Interviewer: The binder covers a mostly β-strand surface on the fibronectin type-III domain of Drosophila Interference hedgehog.

The target sequence is: VPELLEIEEYSETAVVLHWSLASDADEHLITGYYAYYRPSSSAGEYFKATIEGAHARSFKIAPLETATMYEFKLQSFSAASASEFSALKQGRTQRP

The starting antibody Fv is: VH: EVQLVESGGGLVQPGGSLRLSCAASGFTFSKNAMNWVRQAPGKGLEWVSWIDKKGKFSYYADSVKGRFTISRDNAKNSLSLQMNSLRDEDTAVYYCARTNPARDYFAMDVWGQGTTVTVSS VL: DIQMTQSPSSVSASVGDRVTITCRASQGINNEFAWYQQKPGKAPKFLIYAADRLHSGVPSRFSGSGSGTDFTLTISSLQPEDFATYYCLQDYWIMQTFGGGTKVEIK

Backbone model:
Amino acid sequence: VPELLEIEEYSETAVVLHWSLASDADEHLITGYYAYYRPSSSAGEYFKATIEGAHARSFKIAPLETATMYEFKLQSFSAASASEFSALKQGRTQRP
Amino acid sequence: EVQLVESGGGLVQPGGSLRLSCAASGFTFSKNAMNWVRQAPGKGLEWVSWIDKKGKFSYYADSVKGRFTISRDNAKNSLSLQMNSLRDEDTAVYYCARTNPARDYFAMDVWGQGTTVTVSS
Amino acid sequence: DIQMTQSPSSVSASVGDRVTITCRASQGINNEFAWYQQKPGKAPKFLIYAADRLHSGVPSRFSGSGSGTDFTLTISSLQPEDFATYYCLQDYWIMQTFGGGTKVEIK
């Protein structure tokens, strides 16, 4: 399970996710990561981003609405399965 | 005018250490992520490291991870690269480069002229 | 890692020629892709970002295209100042990768 460390307020339309893996994670089994996000005020379905590459530790999510708080969760996946989700973490886009 | 000026290059023996510096001027340094990129003699460009605008997160190419440390001092408009356990393959011109501030991209828009590091016994 | 395979490694061309350079990513990178120009002894210059957008001050004879995995830089009418080495770059994630470079030489 990846640990979502921070949601960086990158720009008015983008954030960057930063995460880590536990030292005992079987990285060679990982194909990539799924990031799910939605506005924090939403009860709707999550948007999904597919992040290819086991070595990835950061990812830009764009475009997003300006000055808006989003919530994010992350999981790793392999050819056969996906991990449990990380804890939800909030992050916002910057104001203009 | 936006400028980046690298310094601190020189000749060093394998296993040695060297600290590179980059002085920034003509823009608000603390609002920009920064990079180091290197180029070995006669070879192509290799991205080395990145640091966010606050200095909270840093990332490294696998070839230097655990040996190099990127850091910044926003009060002094200075970017640094501490290089330890140097190897022959670290011989290169080292450039500092600014991540493009006006876009949602990681590509680098301003580069310094570089400083040369030679690792040789 | 995302590998960037750039071709050709060199091209000999004359002033006025149309020059095309390609770059292929080992995985999909959307339009998170840039081109750089480098002359001997000089730092690289930013040419194109987001695959097809010209950086400020770049002449209109330069154009970029592509998305996903296949990208192209085109110089529509080569000028004397365009003889240089060109590099592609993926900026899909923070850990960036350059292509191997294409040297454009005067014939």
């Amino acid at each position: 399970v990846p640990e979502l460390l921070e949601i960086e307020e990158y720009s008015e339309t983008a954030v960057v996710l930063h995460w880590s893996l536990a030292s005992d994670a079987d990285e060679h089994l990982i194909t990539g990561y799924y990031a799910y996000y939605r506005p924090s005020s939403s009860a709707g379905e999550y948007f999904k981003a597919t992040i290819e590459g086991a070595h990835a530790r950061s990812f830009k999510i764009a475009p997003l609405e300006t000055a808006t708080m989003y919530e994010f969760k992350l999981q790793s996946f392999s050819a056969a399965s996906a991990s449990e989700f990380s804890a939800l973490k909030q992050g916002r886009t910057q104001r203009p | 005018e936006v400028q980046l000026v690298e310094s601190g290059g020189g000749l060093v023996q394998p296993g040695g250490s060297l600290r590179l510096s980059c002085a920034a001027s003509g823009f608000t340094f603390s609002k920009n992520a920064m990079n180091w990129v290197r180029q070995a003699p006669g070879k192509g460009l290799e991205w080395v490291s990145w640091i966010d605008k606050k200095g909270k997160f840093s990332y490294y190419a696998d070839s230097v991870k655990g040996r190099f440390t990127i850091s910044r001092d926003n009060a002094k408009n200075s970017l640094s690269l501490q290089m330890n356990s140097l190897r022959d393959e670290d011989t290169a011109v080292y450039y500092c480069a600014r991540t493009n501030p006006a876009r949602d991209y990681f590509a680098m828009d301003v580069w310094g002229q570089g400083t040369t590091v030679t690792v040789s016994s | 890692d995302i590998q960037m395979t750039q071709s050709p490694s060199s091209v000999s061309a004359s002033v006025g020629d149309r020059v095309t350079i390609t770059c292929r990513a080992s995985q999909g990178i959307n339009n998170e892709f840039a081109w750089y120009q480098q002359k001997p002894g000089k730092a690289p210059k930013f040419l194109i970002y987001a695959a097809d957008r010209l950086h400020s001050g770049v002449p209109s004879r330069f154009s970029g295209s592509g998305s996903g995995t296949d990208f192209t830089l085109t110089i529509s009418s080569l000028q004397p100042e365009d003889f240089a080495t060109y590099y592609c770059l993926q900026d899909y994630w923070i850990m960036q990768t350059f292509g191997g470079g294409t040297k454009v030489e005067i014939k």

Designer: Every structure and outcome here is computed rather than measured. H: and L: mark the binder's heavy and light chains, and unprefixed residues are the target's. Numbering is sequential along each chain.

Interviewer: H:Asp52, in CDR-H2, sits near the like-charged Glu8. Does H:Asp52→Asn strengthen binding?

Designer: Yes, predicted binding strengthens greatly, and this becomes the working design. The asparagine rests against Glu8 and hydrogen-bonds to it, probably replacing repulsion with attraction.

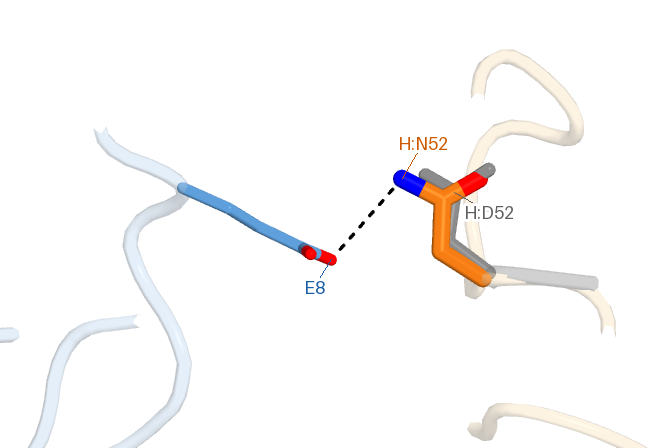
H:Asp52→Asn beside Glu8, with the old side chain gray, the new one orange and target residues blue. Dashes in these pictures mark polar contacts in a single prediction; the text follows the consensus of the predictions, so the two can differ.

Interviewer: In the same loop, H:Phe57 lies against Leu5, Glu6 and His18. Is H:Phe57→Ser likely to strengthen binding?

Designer: No, it is predicted to weaken it sharply. Serine keeps His18 and hydrogen-bonds to Glu6, but seems too small to cover Leu5. H:Asn52 switches its hydrogen bond from Glu8 to Glu6, and H:Lys56 loses its salt bridge to Glu6.

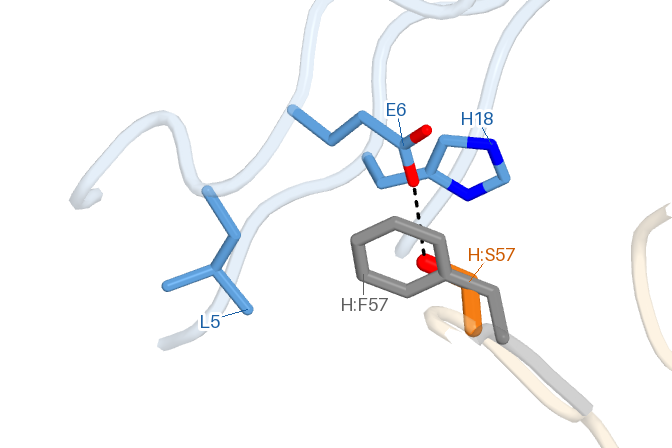
H:Phe57→Ser with Leu5, Glu6 and His18.

Interviewer: H:Asp104, in CDR-H3, hydrogen-bonds to Ser11 and Thr13, contacts Ala14 and Ala62, and bonds through its backbone to Lys60. Does H:Asp104→Met cost us anything?

Designer: Yes, much predicted binding is lost. Methionine keeps the backbone bond and touches Lys60 and Ala62, which apparently cannot replace the bonds to Ser11 and Thr13.

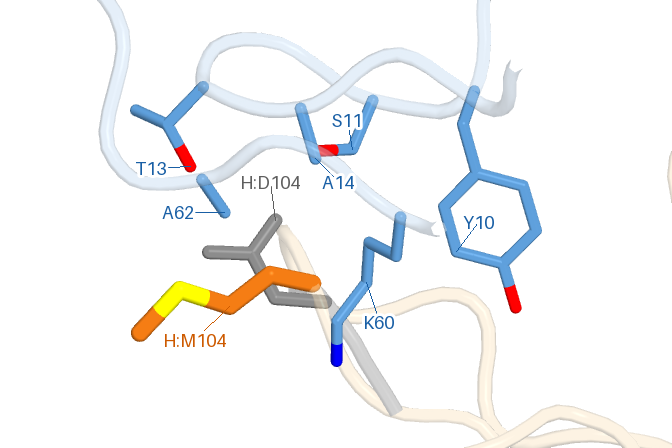
H:Asp104→Met with Ser11, Thr13, Ala14, Lys60 and Ala62.

Interviewer: H:Asn52 bonds to Glu8, while H:Arg103, in CDR-H3, grazes Thr13. Will H:Asn52→Ser + H:Arg103→Gly let the binder engage more strongly?

Designer: No, far less strongly in the model. Serine only brushes Glu8, and glycine skims Tyr10 and Ser11. The lost hydrogen bond or a looser loop could be responsible; this mutant cannot separate them.

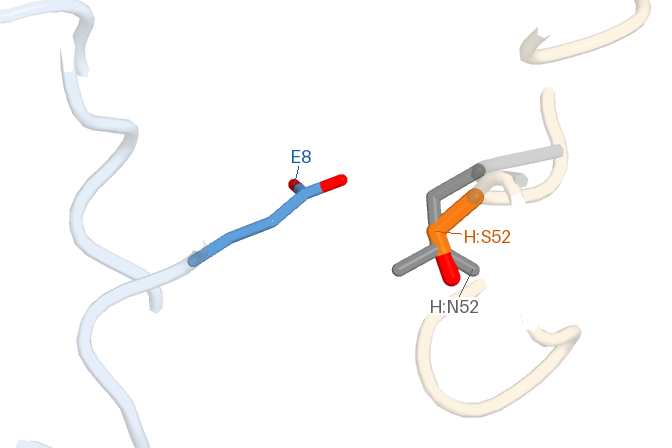
H:Asn52→Ser, one of the paired changes, beside Glu8.

Interviewer: H:Thr99, in CDR-H3, just reaches Tyr10. Would swapping the working design for the H:Thr99→Ser mutant improve our hit?

Designer: No, it is a predicted setback. Serine touches Tyr10 just as lightly, so the contacts don't explain it.

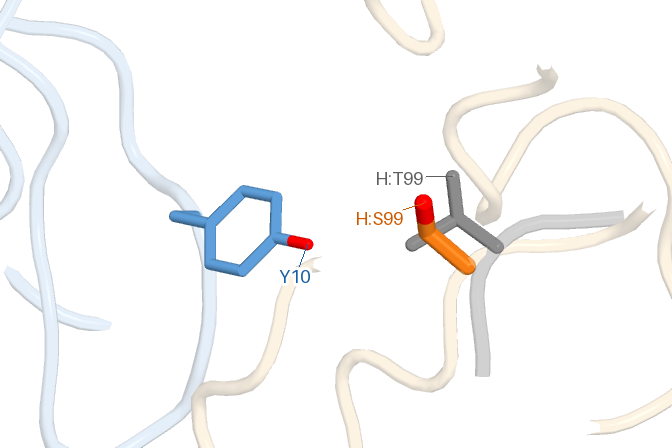
H:Thr99→Ser beside Tyr10.

Interviewer: Back at the hydrogen bond to Glu8, does H:Asn52→Ser alone strengthen binding?

Designer: No, computed binding gets much weaker even with H:Arg103 intact. Serine seems too short to hold Glu8. H:Lys53 also loses its bond to the Glu9 backbone, and L:Trp93 leaves Ile51 and Phe59.

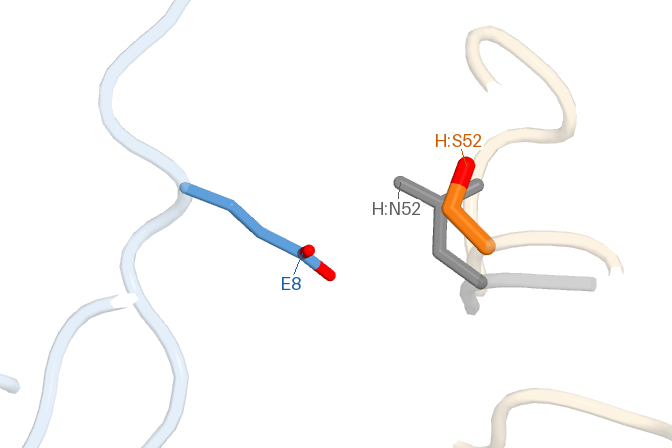
H:Asn52→Ser beside Glu8.

Interviewer: H:Phe106, in CDR-H3, nestles against Tyr10, Val16 and Lys60. Is H:Phe106→Trp likely to strengthen binding?

Designer: No, the prediction is much weaker binding. The larger ring may not fit, but the modelled placement is too uncertain to show its contacts.

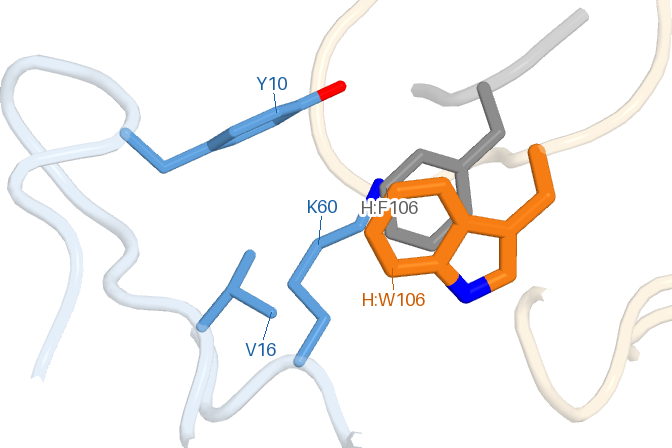
H:Phe106→Trp with Tyr10, Val16 and Lys60.

Interviewer: H:Thr99 grazes Tyr10, and L:Glu32, in CDR-L1, forms a salt bridge with Lys60. Does H:Thr99→Val + L:Glu32→Asp cost us anything?

Designer: No, it gains predicted binding, and both changes join the working design. Valine still grazes Tyr10 and aspartate keeps the bridge, so the contacts offer no explanation, and neither change can take the credit alone.

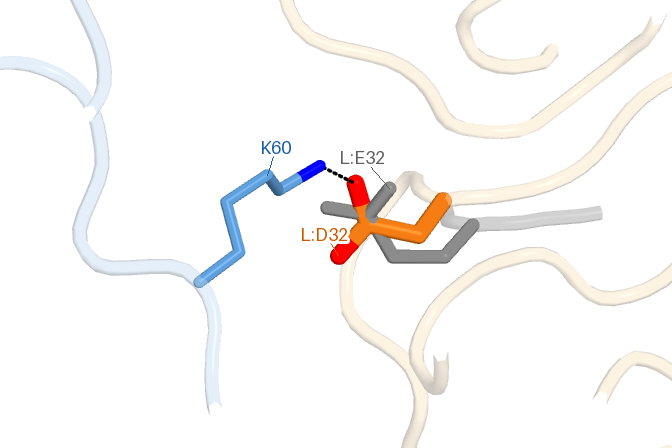
L:Glu32→Asp beside Lys60.

Interviewer: H:Arg103 now brushes Tyr10 and Ser11, while L:Arg53, in CDR-L2, has no lasting target contact. Would moving to H:Arg103→Leu + L:Arg53→Lys improve our hit?

Designer: No, the model calls it a setback. Neither new residue touches the target consistently, and the pair leaves the cause open.

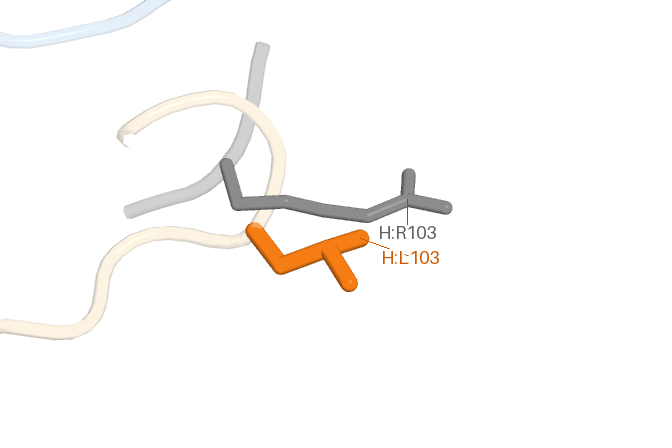
H:Arg103→Leu, with no target residue close enough to draw.

Interviewer: Given arginine's light touch on Tyr10 and Ser11, does H:Arg103→Leu alone strengthen binding?

Designer: No, predicted binding gets weaker. Leucine skims Ser11, and L:Trp93 picks up Glu52. Arginine's charge may suit this acidic stretch of the target, though no direct contact establishes that.

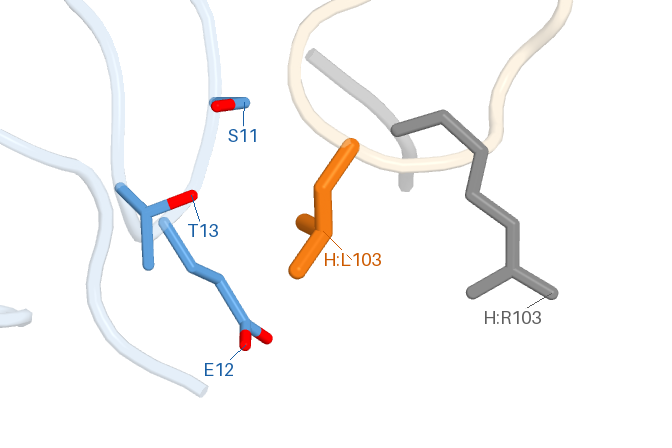
H:Arg103→Leu with Ser11, Glu12 and Thr13.

Interviewer: H:Phe57 covers Leu5, Glu6 and His18. Will H:Phe57→Lys let the binder engage more strongly?

Designer: No, much less strongly, by prediction. Lysine retains only His18, while the H:Asn52 bond to Glu8 and the H:Lys56 bridge to Glu6 disappear. New light-chain contacts with Glu52 don't compensate. The ring probably supports its neighbours as well as covering the target.

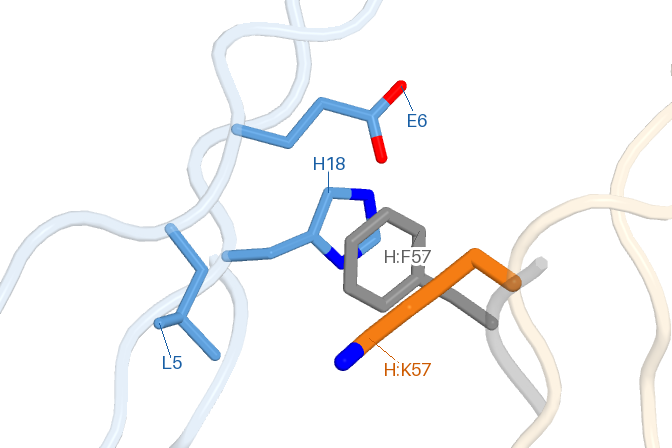
H:Phe57→Lys with Leu5, Glu6 and His18.

Interviewer: H:Asn52 rests on Glu8 and bonds to it. Would the H:Asn52→His mutant improve on the working design?

Designer: No, it is a large predicted setback. Histidine hardly meets Glu8, and H:Lys53 loses its bond to the Glu9 backbone. Although polar, the ring presumably cannot reproduce the amide's geometry.

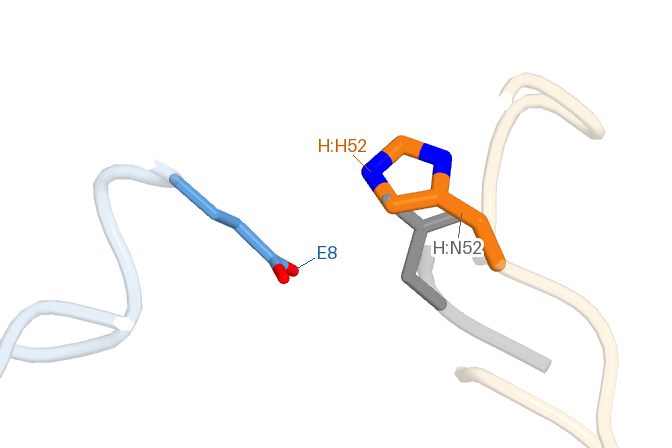
H:Asn52→His beside Glu8.

Interviewer: Does H:Phe57→Arg, replacing the ring over Leu5, Glu6 and His18, strengthen binding?

Designer: No, modelled binding gets far weaker. Arginine keeps Leu5 and His18 and forms a salt bridge with Glu6, but H:Lys56 loses its own. One bridge merely replaces another, and a flexible chain probably fits less snugly than the ring.

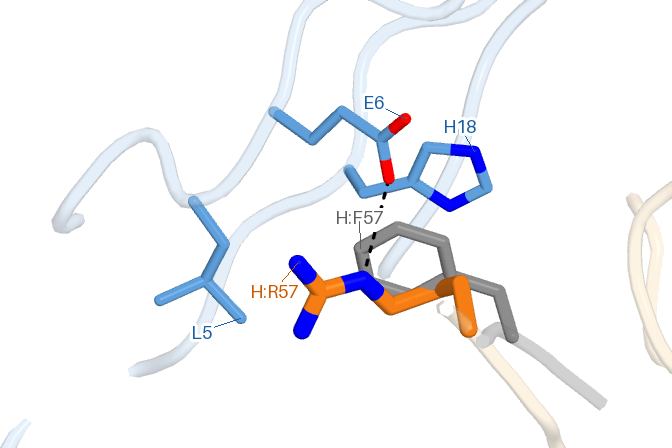
H:Phe57→Arg with Leu5, Glu6 and His18.

Interviewer: L:Ile94, in CDR-L3, lightly touches Val16, His18 and Ser58. Is L:Ile94→Gln likely to strengthen binding?

Designer: No, it is expected to weaken it greatly. Glutamine gains a hydrogen bond to Ser58, but neighbouring L:Trp93 loses Ile51 and Phe59. That hydrophobic contact may be worth more than the new bond.

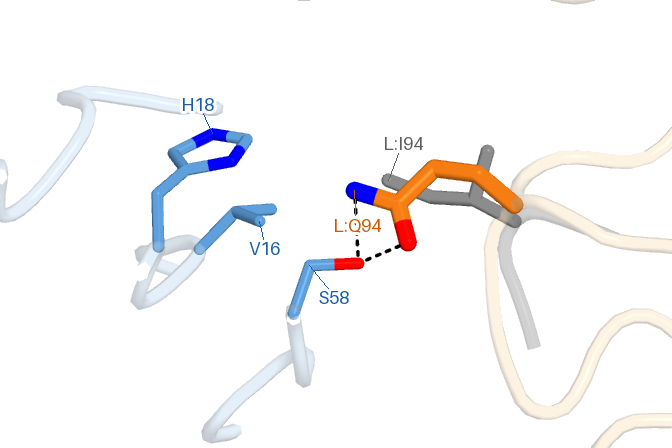
L:Ile94→Gln with Val16, His18 and Ser58.

Interviewer: Does H:Asn52→Phe, at the residue that hydrogen-bonds to Glu8, cost us anything?

Designer: Yes, a great deal of predicted binding. The ring contacts Glu8, Val16 and His18 but cannot supply the hydrogen bond. H:Trp50 loses His18, and L:Trp93 loses Ile51 and Phe59, which suggests crowding.

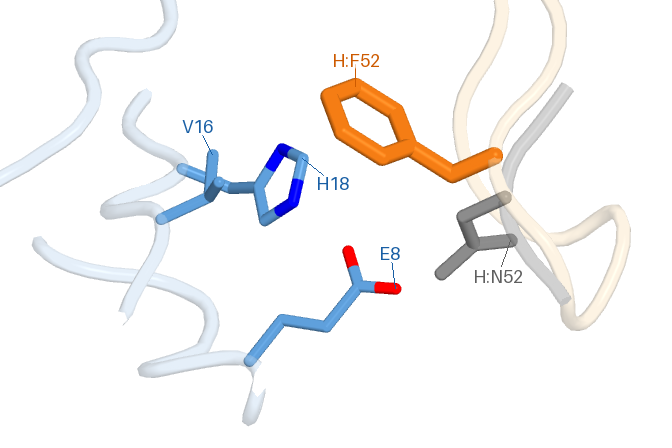
H:Asn52→Phe with Glu8, Val16 and His18.

Interviewer: L:Met95, in CDR-L3, makes no consistent target contact. Will L:Met95→Glu let the binder engage more strongly?

Designer: Yes, more strongly in the prediction, and the working design takes this change. Glutamate only brushes Ser58, too little to explain the gain.

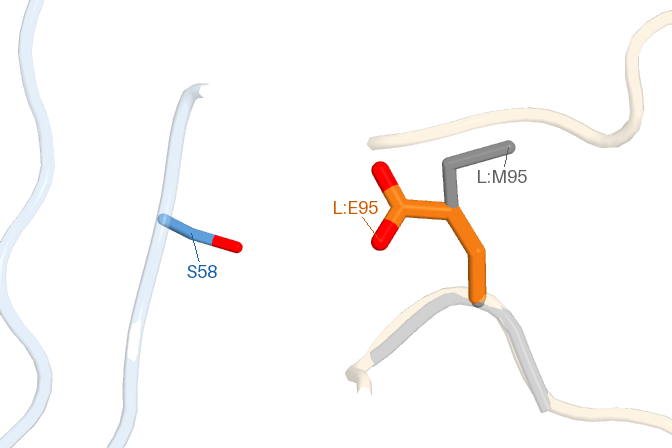
L:Met95→Glu beside Ser58.

Interviewer: Which design ranks highest overall?

Designer: The one carrying H:Asp52→Asn + H:Thr99→Val + L:Glu32→Asp + L:Met95→Glu. It is predicted to bind far better than the start, with a confidently modelled interface.

Its sequence is: VH: EVQLVESGGGLVQPGGSLRLSCAASGFTFSKNAMNWVRQAPGKGLEWVSWINKKGKFSYYADSVKGRFTISRDNAKNSLSLQMNSLRDEDTAVYYCARVNPARDYFAMDVWGQGTTVTVSS VL: DIQMTQSPSSVSASVGDRVTITCRASQGINNDFAWYQQKPGKAPKFLIYAADRLHSGVPSRFSGSGSGTDFTLTISSLQPEDFATYYCLQDYWIEQTFGGGTKVEIK

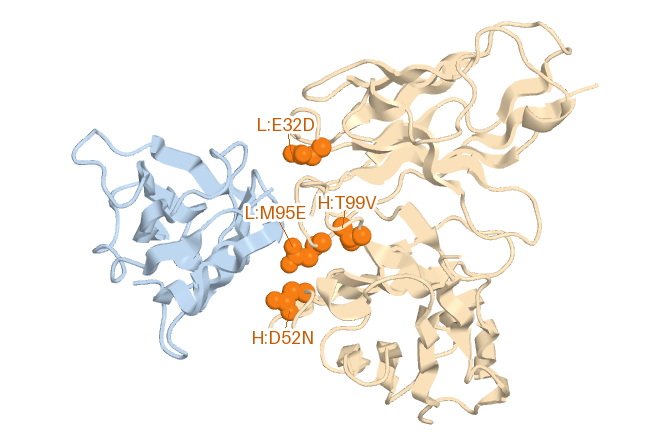
The whole final complex, with the target pale blue, the binder pale orange and side chains that differ from the start as orange spheres.

Interviewer: What does this target want from a binder?

Designer: The predictions favor compact polar side chains at two places: a neutral amide, H:Asn52, facing Glu8, and H:Asp104 bonding to Thr13. They favor phenyl rings at two others: H:Phe57 over Leu5, Glu6 and His18, and H:Phe106 against Tyr10, Val16 and Lys60. Around these, H:Trp50 and H:Tyr59 meet His18, L:Tyr92 and L:Trp93 cover Phe59, and salt bridges join H:Lys56 to Glu6 and L:Asp32 to Lys60.

Where contact is light, they prefer H:Arg103, hydrophobic L:Ile94 and acidic L:Glu95, with H:Val99 supported only together with L:Asp32. They argue against an acid, a serine or a ring facing Glu8, against replacing H:Phe57 with small or positive residues, and against enlarging H:Phe106 or making H:Asp104 hydrophobic. A new hydrogen bond or salt bridge is a poor trade here when neighbouring contacts are lost with it.